# Substitutions in a minibinder against an archaeal Roadblock/LC7 protein

The target was a Roadblock/LC7 family protein from Archaea, possibly a single domain of it.

Target sequence: MAAKKIDLLDIVQKIINLDSKMRFAAIIDPKGNIREAIMKTGKTNLKSQKEEEHFCKQVAQRRAMRKEFDRSLGKVRYVHVEREKVSQMVVYAKRNIIYFTMEPEMPINTKIRLITKIKKLTAGL

Starting minibinder: SEEEEVERIVREVEEKVEKIRAPRTVIPIPKAKSPSEYELAHRRLQELAVDLERRFGAEGWQFNLSVLPGGGMRFNARKSEAAQ

Predicted starting complex, target first:
């Protein structure tokens, strides 16, 4: 029996469907290249394509910088940046980075619960 | 024109969606020739996804637009396993 290949599109679709207030989800490789990304239906792009690609490169660079302190502080559990137009979150999988956004109005308890679900969905990445 | 090309793409995607038999379908979108064409196509295809979810959502269908490196896009159709 052949091993099943990981279906990144399916994972991103499941992430985006976790809550009606999700906006965008992406799986980003260690170099900052987008492997798969979905904008939730009906949501407007807040960044151009070039801006999104540049931001994802920065996400990877920030992970590398944060890892310098893992020995003394432990691993990062999640990153949360609250902006006026969007809430941004990052979780670090085994090799890949999971970047996702939601409406700022989403309750904080819901945002935290989503992190747990997304970590489970992306554990093998 | 960019508008005419985008409308042709939207029509072709809609026609393909209406013929879908499988529970998951991915429709690749021709790469935009300019940033303005990309933005127009992205907007129009998002509008199509909204319209299609309105038309077929009760049957469990979801539609969304994937973003790819280098300005690529894919239009995704998926029927939920738990649809009512």
């Amino acid at each position: 029996m052949a091993a099943k290949k990981i279906d990144l599109l399916d994972i991103v679709q499941k992430i985006i469907n976790l809550d009606s207030k999700m906006r965008f989800a992406a799986i980003i490789d260690p170099k900052g290249n987008i492997r798969e990304a979905i904008m939730k239906t009906g949501k407007t792009n807040l960044k151009s394509q070039k801006e999104e690609e540049h931001f994802c490169k920065q996400v990877a660079q920030r992970r590398a910088m944060r890892k310098e302190f893992d020995r003394s502080l432990g691993k990062v559990r999640y990153v949360h940046v609250e902006r006026e137009k969007v809430s941004q979150m990052v979780v670090y999988a085994k090799r890949n980075i999971i970047y996702f956004t939601m409406e700022p109005e989403m309750p904080i308890n819901t945002k935290i619960r989503l992190i747990t679900k997304i970590k489970k969905l992306t554990a093998g990445l | 024109s960019e508008e005419e090309e985008v409308e042709r793409i939207v029509r072709e995607v809609e026609e393909k969606v209406e013929k879908i038999r499988a529970p998951r379908t991915v429709i690749p979108i021709p790469k935009a020739k300019s940033p303005s064409e990309y933005e127009l196509a992205h907007r129009r295809l998002q509008e199509l996804a909204v319209d299609l979810e309105r038309r077929f959502g009760a049957e469990g269908w979801q539609f969304n637009l994937s973003v790819l490196p280098g300005g690529g896009m894919r239009f995704n159709a998926r029927k939920s396993e738990a649809a009512q």

All structures here were modelled, and every effect on binding is a prediction drawn from them, not a measurement.

## The first strand and the second helix

Step 1 made the substitution Arg24→Lys in the binder's first strand, where the arginine formed salt bridges with the target's Asp7 and Asp10. Predicted binding was essentially unchanged, and the starting design remained the parent, the best design so far. The lysine paired with Asp7 alone, which suggested that a positive charge could serve here without bridging both aspartates.

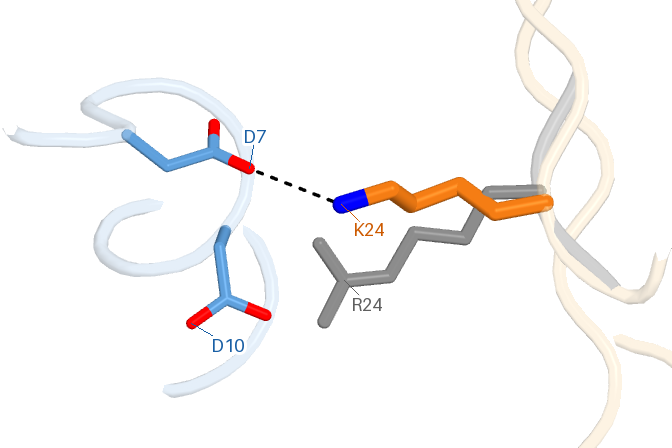
Arg24→Lys beside the target's Asp7 and Asp10, with the old side chain in gray, the new one in orange and target residues in blue. The close-ups each come from a single predicted structure, whose polar contacts are dashed; some don't hold up in repeat predictions, and the text doesn't count them.

Step 2 combined Arg24→His with Tyr38→Leu and Gln46→Glu in the second helix. Arg24 had paired with the two aspartates, Tyr38 had lain against the target's Gln49 and hydrogen-bonded to it, and Gln46 had only grazed the target segment from Met39 to Lys43. By the model, the variant was far less likely to bind, and it was dropped. No reliable complex emerged. Histidine is mostly uncharged and leucine cannot replace a tyrosine's hydrogen bond, but neither loss could be separated from the new charge at position 46.

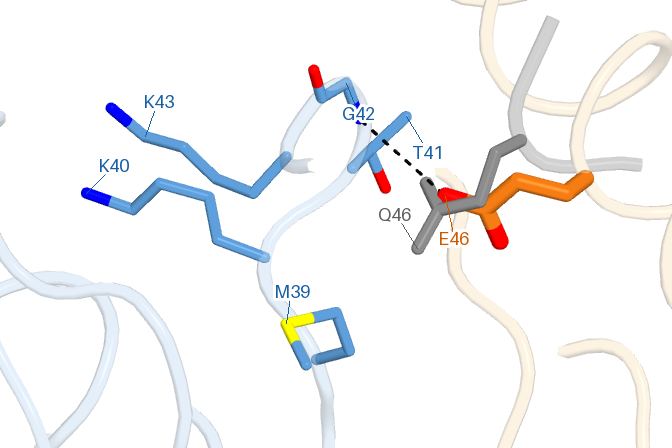
Gln46→Glu and the target segment from Met39 to Lys43.

## The sheet around Arg74

In step 3, Leu68→Phe in the second strand accompanied Arg74→Gln in the third. Leu68 had made marginal contact with the target's Glu36, Gln49 and Glu53, while Arg74 had formed a salt bridge with Glu36. Predicted binding was weaker, so the parent stayed. The model could not place the variant with confidence. A neutral glutamine cannot form the salt bridge, although the bulkier ring at position 68 may also have mattered.

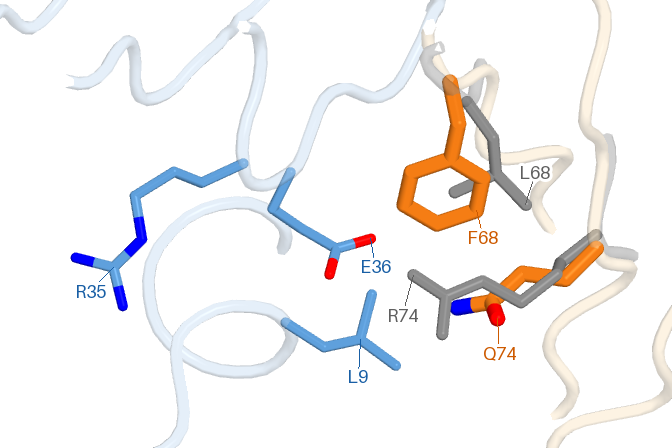
Leu68→Phe and Arg74→Gln, with the target's Leu9, Arg35 and Glu36.

Step 4 paired Gln46→Phe with Arg74→Val, replacing the residue that skirted the target's Met39–Lys43 segment and the one that bound its Glu36. The result was much weaker predicted binding, and neither substitution was kept. Without a dependable structure, the cause remained open between the lost charge and a large ring beside a mostly polar loop.

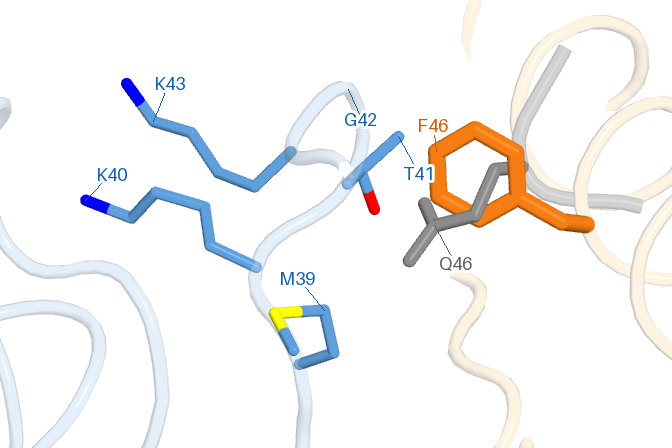
Gln46→Phe next to target residues Met39 through Lys43.

Step 5 introduced Val50→Thr, Ser66→Ile and Asn76→Val. In the parent, Val50 rested on the target's Thr41, Ser66 hydrogen-bonded to Glu36, and Asn76 lay against Leu9. This design was far less likely to bind, by the model, and was set aside. Its position on the target was uncertain. Isoleucine and valine generally suit strands, but isoleucine offers Glu36 no hydrogen bond, and threonine made the contact with Thr41 more polar. Any of the three changes could have contributed.

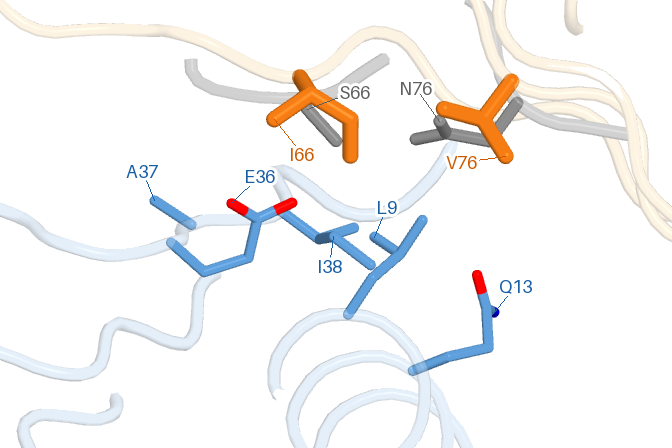
Ser66→Ile and Asn76→Val, with the target's Leu9, Gln13, Glu36, Ala37 and Ile38.

Step 6 comprised Phe63→Asp, Ser66→Val and Arg74→Leu. The backbone of Phe63 had hydrogen-bonded to the target's Thr41, and the other two residues had both engaged Glu36. Predicted binding fell sharply, and the parent was retained. The model found no convincing arrangement of the two proteins. Glu36 had been deprived of both its polar partners, and exchanging an aromatic ring for a charge may also have unsettled the binder's own fold.

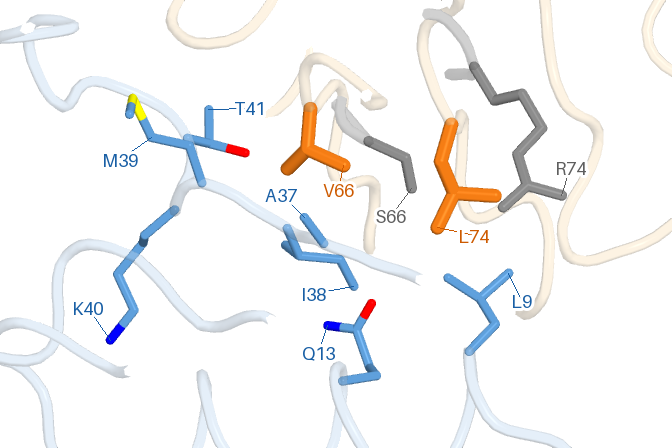
Ser66→Val and Arg74→Leu, with the target's Leu9, Gln13 and Ala37 through Thr41.

## The helix face at Thr41 and the neighbouring strand

Step 7 tested Ala49→Tyr alone, at a helix position whose methyl group sat against the target's Thr41. The model rated this variant far less likely to bind, and it was discarded. No trustworthy complex was obtained. The helix probably approached the target's loop too closely here to admit an aromatic ring.

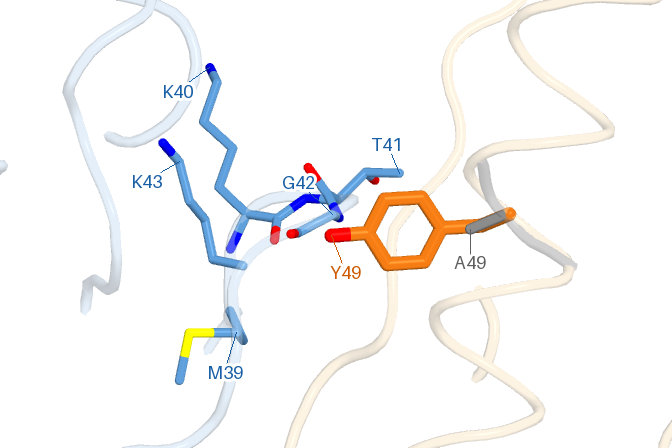
Ala49→Tyr laid onto the parent's pose, with target residues Met39 through Lys43.

Step 8 made Leu65→Val in the second strand, where the leucine lightly touched the target's Ala37, Ile38 and Met39. Predicted binding hardly moved, and the parent was left as it was. Valine made the same faint contacts. Elsewhere, the binder's Glu39 gained a hydrogen bond to the backbone of the target's Gln49, and Gln46 settled against Met39, while the backbone of Gly70 lost its bond to the target's Glu53. The side chain at position 65 seemed to contribute little directly, so a smaller hydrophobic residue was tolerated.

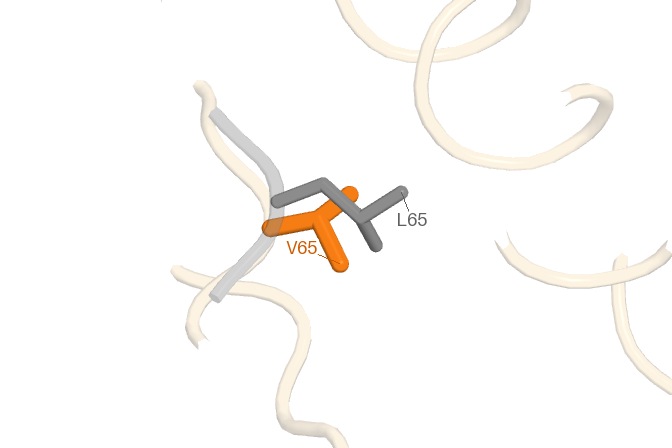
Leu65→Val, with no target residue near enough to be drawn.

Step 9 joined Tyr38→Thr to Arg74→His, altering the binder's partners for the target's Gln49 and Glu36, respectively. Predicted binding was weaker, and the pair was not carried forward. The modelled complex was too uncertain to yield contacts. Both replacements were shorter and may have fallen short of their partners. Every variant lacking Arg74 had now fared worse, though each had carried other substitutions too.

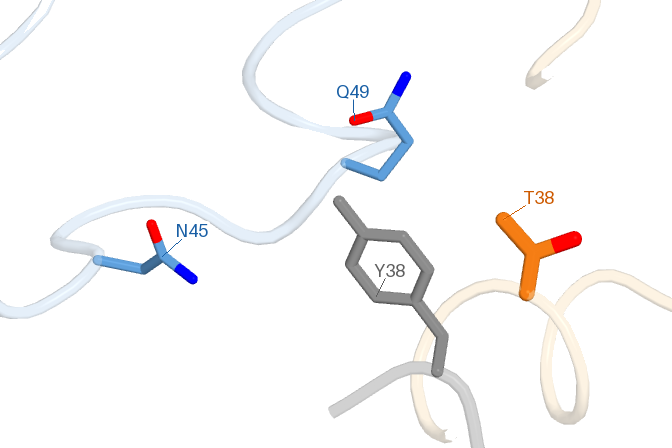
Tyr38→Thr, with the target's Asn45 and Gln49.

In step 10, Ala49→Gln put a flexible, polar side chain where alanine had met the target's Thr41. Binding became much less likely, by the model, and alanine stayed. The variant had no well-defined placement. Glutamine favors helices and can hydrogen-bond to threonine, so its failure, like that of tyrosine, pointed to a lack of room.

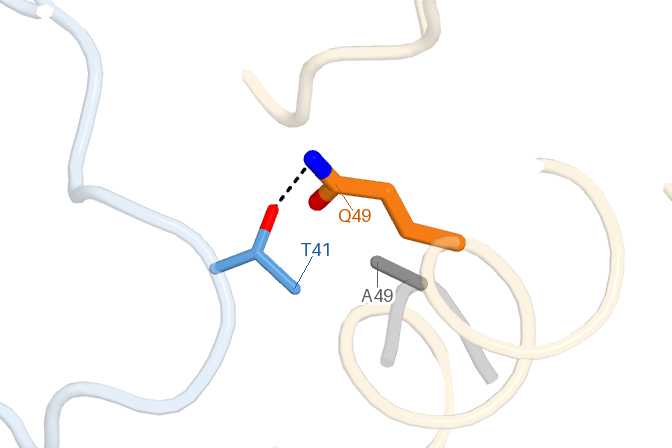
Ala49→Gln beside the target's Thr41.

Step 11 brought together Val50→Ile, Phe63→Leu and Asn64→His. Val50 and the backbone of Phe63 had both contacted the target's Thr41, and Asn64 had packed against Ile38. Predicted binding was much weaker, and all three were rejected. No credible complex was available to show why. The larger residues at positions 50 and 64 may have crowded the target, or the smaller one at 63 may have supported the strand less well.

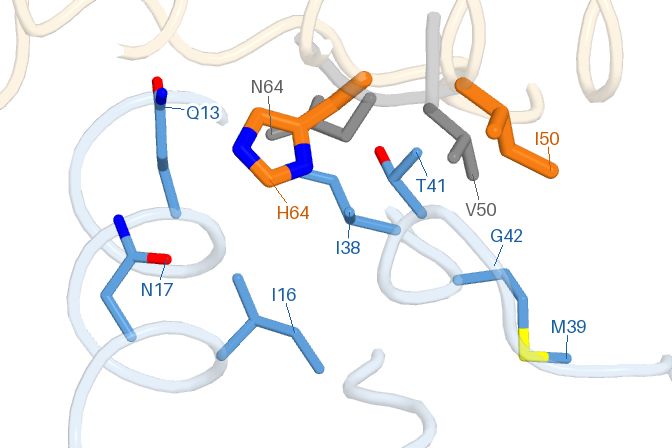
Asn64→His and Val50→Ile, with target residues including Gln13, Asn17, Ile38 and Thr41.

Step 12 tried Ala49→Ile, a branched, hydrophobic replacement for the methyl group facing the target's Thr41. By the model, it was far less likely to bind, and the parent stood. The docking was again unresolved. An aromatic, a polar and an aliphatic residue had each caused a large loss on its own, making size the most plausible common cause.

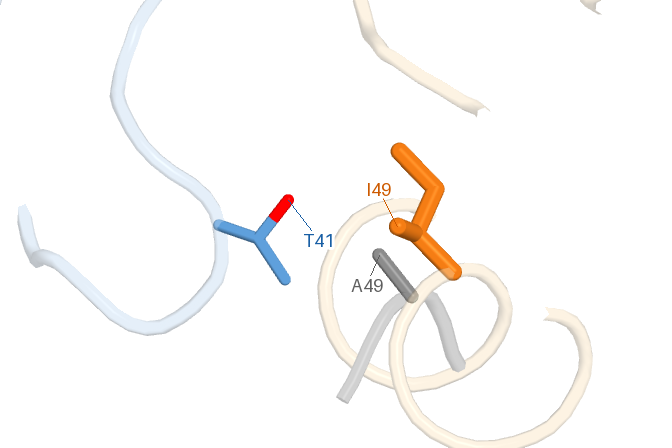
Ala49→Ile beside the target's Thr41.

## Contacts along the Lys40–Lys43 loop

Step 13 combined Gln46→Asn with Arg78→Phe in the third strand. Gln46 had only brushed the target's Met39–Lys43 segment, whereas Arg78 had made a salt bridge with Asp10 and a hydrogen bond with Gln13. Predicted binding was stronger, and this design became the parent. Asn46 hydrogen-bonded to the target backbone at Gly42 and Lys43, and the binder's Glu53 gained a hydrogen bond to Thr41. Phe78 made no consistent target contact. The shorter amide appeared to fit the loop's backbone better, but the two substitutions were not tested separately.

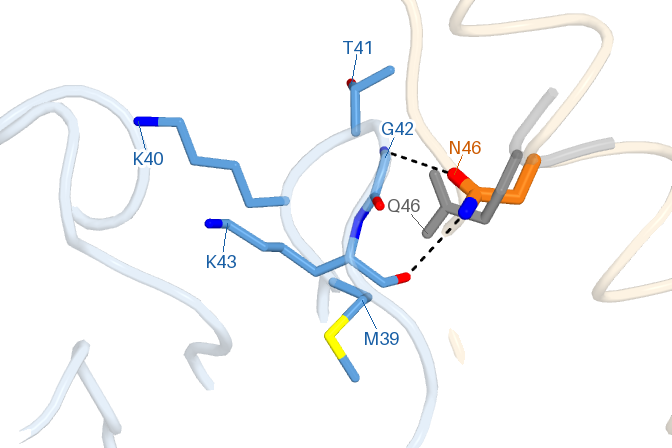
Gln46→Asn and the target segment from Met39 to Lys43.

Step 14 applied Glu53→Asp, Phe63→Trp and Asn76→Asp to the new parent. The binder's Glu53 had both packed against and hydrogen-bonded to the target's Thr41, Phe63 had bonded to the same threonine through its backbone, and Asn76 had touched Leu9. Predicted binding dropped steeply, and the variant was abandoned. It gave no reliable structure. Possible causes were the shorter reach at position 53, the added bulk at 63 and a new charge against a hydrophobic leucine.

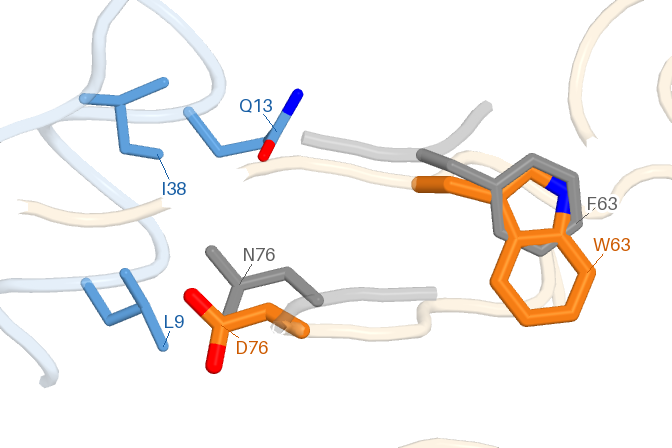
Asn76→Asp and Phe63→Trp, with the target's Leu9, Gln13 and Ile38.

Step 15 made Asn46→Val and Phe63→Leu, at the residues bonded to the target's Gly42–Lys43 backbone and to its Thr41, respectively. The variant was less likely to bind, by the model, and was not kept. Leu63 preserved the backbone bond to Thr41, but Val46 had no lasting target contact, and the binder's Glu53 lost its hydrogen bond to Thr41. This pattern supported a role for the amide of Asn46, without excluding an effect of the leucine.

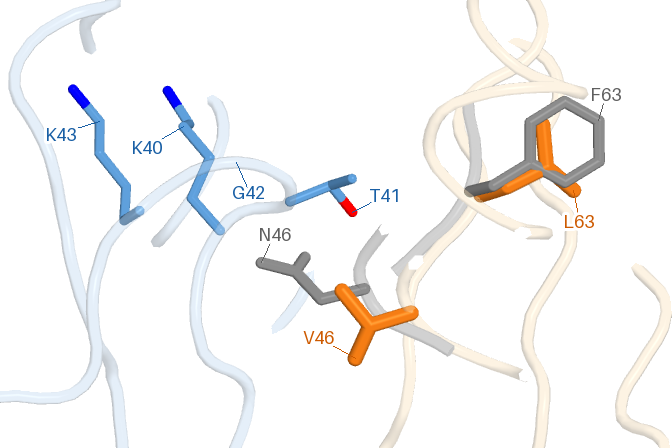
Asn46→Val and Phe63→Leu, with target residues Lys40 through Lys43.

## The end of the second strand and the start of the second helix

Step 16 made the single substitution Val67→Pro, where valine had formed a backbone-to-backbone hydrogen bond with the target's Ala37. Predicted binding strengthened, and the proline variant became the parent. Pro67 packed against Ala37 in place of that bond, and Ser66 switched its hydrogen bond from Glu36 to the backbone of Ala37. Phe78 now reached the target's Ile38, and His42 gained a hydrogen bond to Asn45. Pro69 lost its contact with Ile34, and Gly70 its bond to the target's Glu53. Proline lacks a backbone NH and usually disrupts strand pairing, but near the end of this strand its rigid ring may have favored a better overall fit.

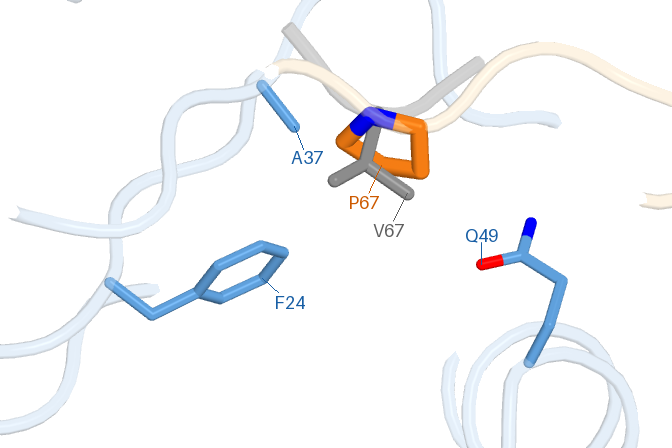
Val67→Pro, with the target's Phe24, Ala37 and Gln49.

Step 17 grouped Arg24→Lys, Pro35→Glu and Pro69→Gly. In this parent, Arg24 paired with the target's Asp7 and lay against Leu9, Pro35 had no persistent target contact, and Pro69 just reached the target's Glu53. The design was about as likely to bind as before, by the model, so the parent was kept. Lys24 bridged both Asp7 and Asp10, and Asn76 picked up a contact with Leu9. Glu35 only grazed the target's Lys50, and Gly69 its Gln49 and Glu53. As in step 1, lysine appeared to be an adequate stand-in for arginine.

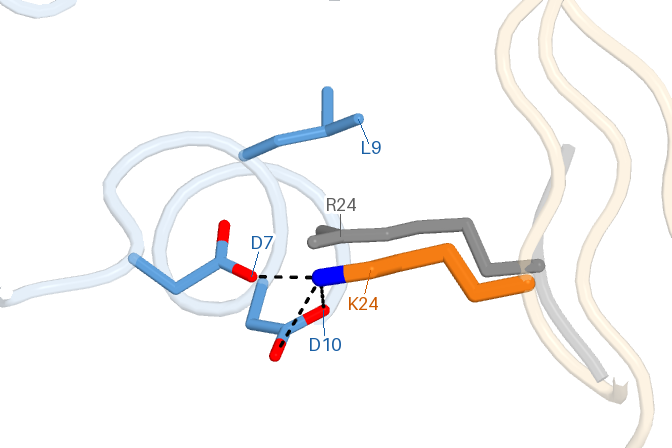
Arg24→Lys, with the target's Asp7, Leu9 and Asp10.

Step 18 combined Pro35→Glu and Pro69→Gly with His42→Phe. The two prolines had made little or no target contact, while His42 had packed against the target's Asn45 and hydrogen-bonded to it. Predicted binding was stronger, and all three substitutions were adopted. Phe42 lay against both Met39 and Asn45, whereas Glu35 and Gly69 remained peripheral. Gly70 recovered its backbone bond to the target's Glu53, and Tyr38 lost its hydrogen bond to Gln49. The comparison with step 17 pointed toward Phe42, whose nonpolar ring would suit a methionine. It did not isolate that substitution, however, because the two variants also differed at position 24.

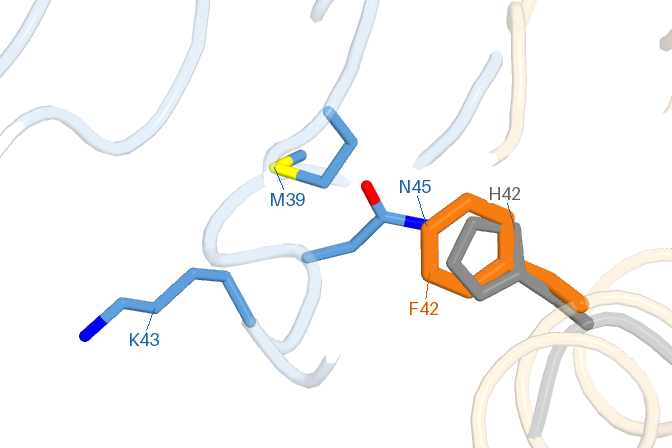
His42→Phe, with the target's Met39, Lys43 and Asn45.

## The resulting interface

The design from step 18 was the best overall. It carried Pro35→Glu, His42→Phe, Gln46→Asn, Val67→Pro, Pro69→Gly and Arg78→Phe. Its predicted binding was much stronger than that of the starting design, and its interface was modelled with confidence.

Final minibinder: SEEEEVERIVREVEEKVEKIRAPRTVIPIPKAKSESEYELAFRRLNELAVDLERRFGAEGWQFNLSPLGGGGMRFNAFKSEAAQ

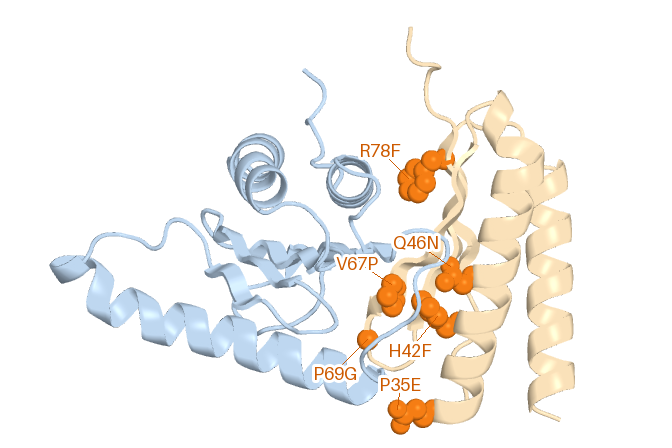
The whole final complex, with the target in pale blue, the binder in pale orange and the side chains that differ from the start as orange spheres.

The predictions favored a binder that laid its second strand along the target's Ala37–Thr41 segment, with hydrogen bonds from the backbones of Phe63 and Leu65 and from Ser66. Pro67 packed against the target's Phe24 and Ala37. On the sheet face, Asn64, Asn76 and Phe78 together covered the target's Leu9 and Ile38, while Gln62 and Asn64 offered amides to Gln13, and Gln62 also to Asn17. Positive charges met the acidic residues, with arginine or lysine at position 24 for Asp7 and arginine at 74 for Glu36.

On the helix, the predictions favored Val50 and Glu53 against the target's Thr41, a short amide at 46 for the Gly42–Lys43 backbone, and aromatic rings at 42 and 38 for Met39 and Asn45 and for Gln49, respectively. The clearest thing to avoid was a side chain larger than alanine at position 49. Removing the charge at 74, shortening Tyr38 and placing hydrophobic residues at 46 or 66 were also disfavored, although that evidence came only from combined substitutions.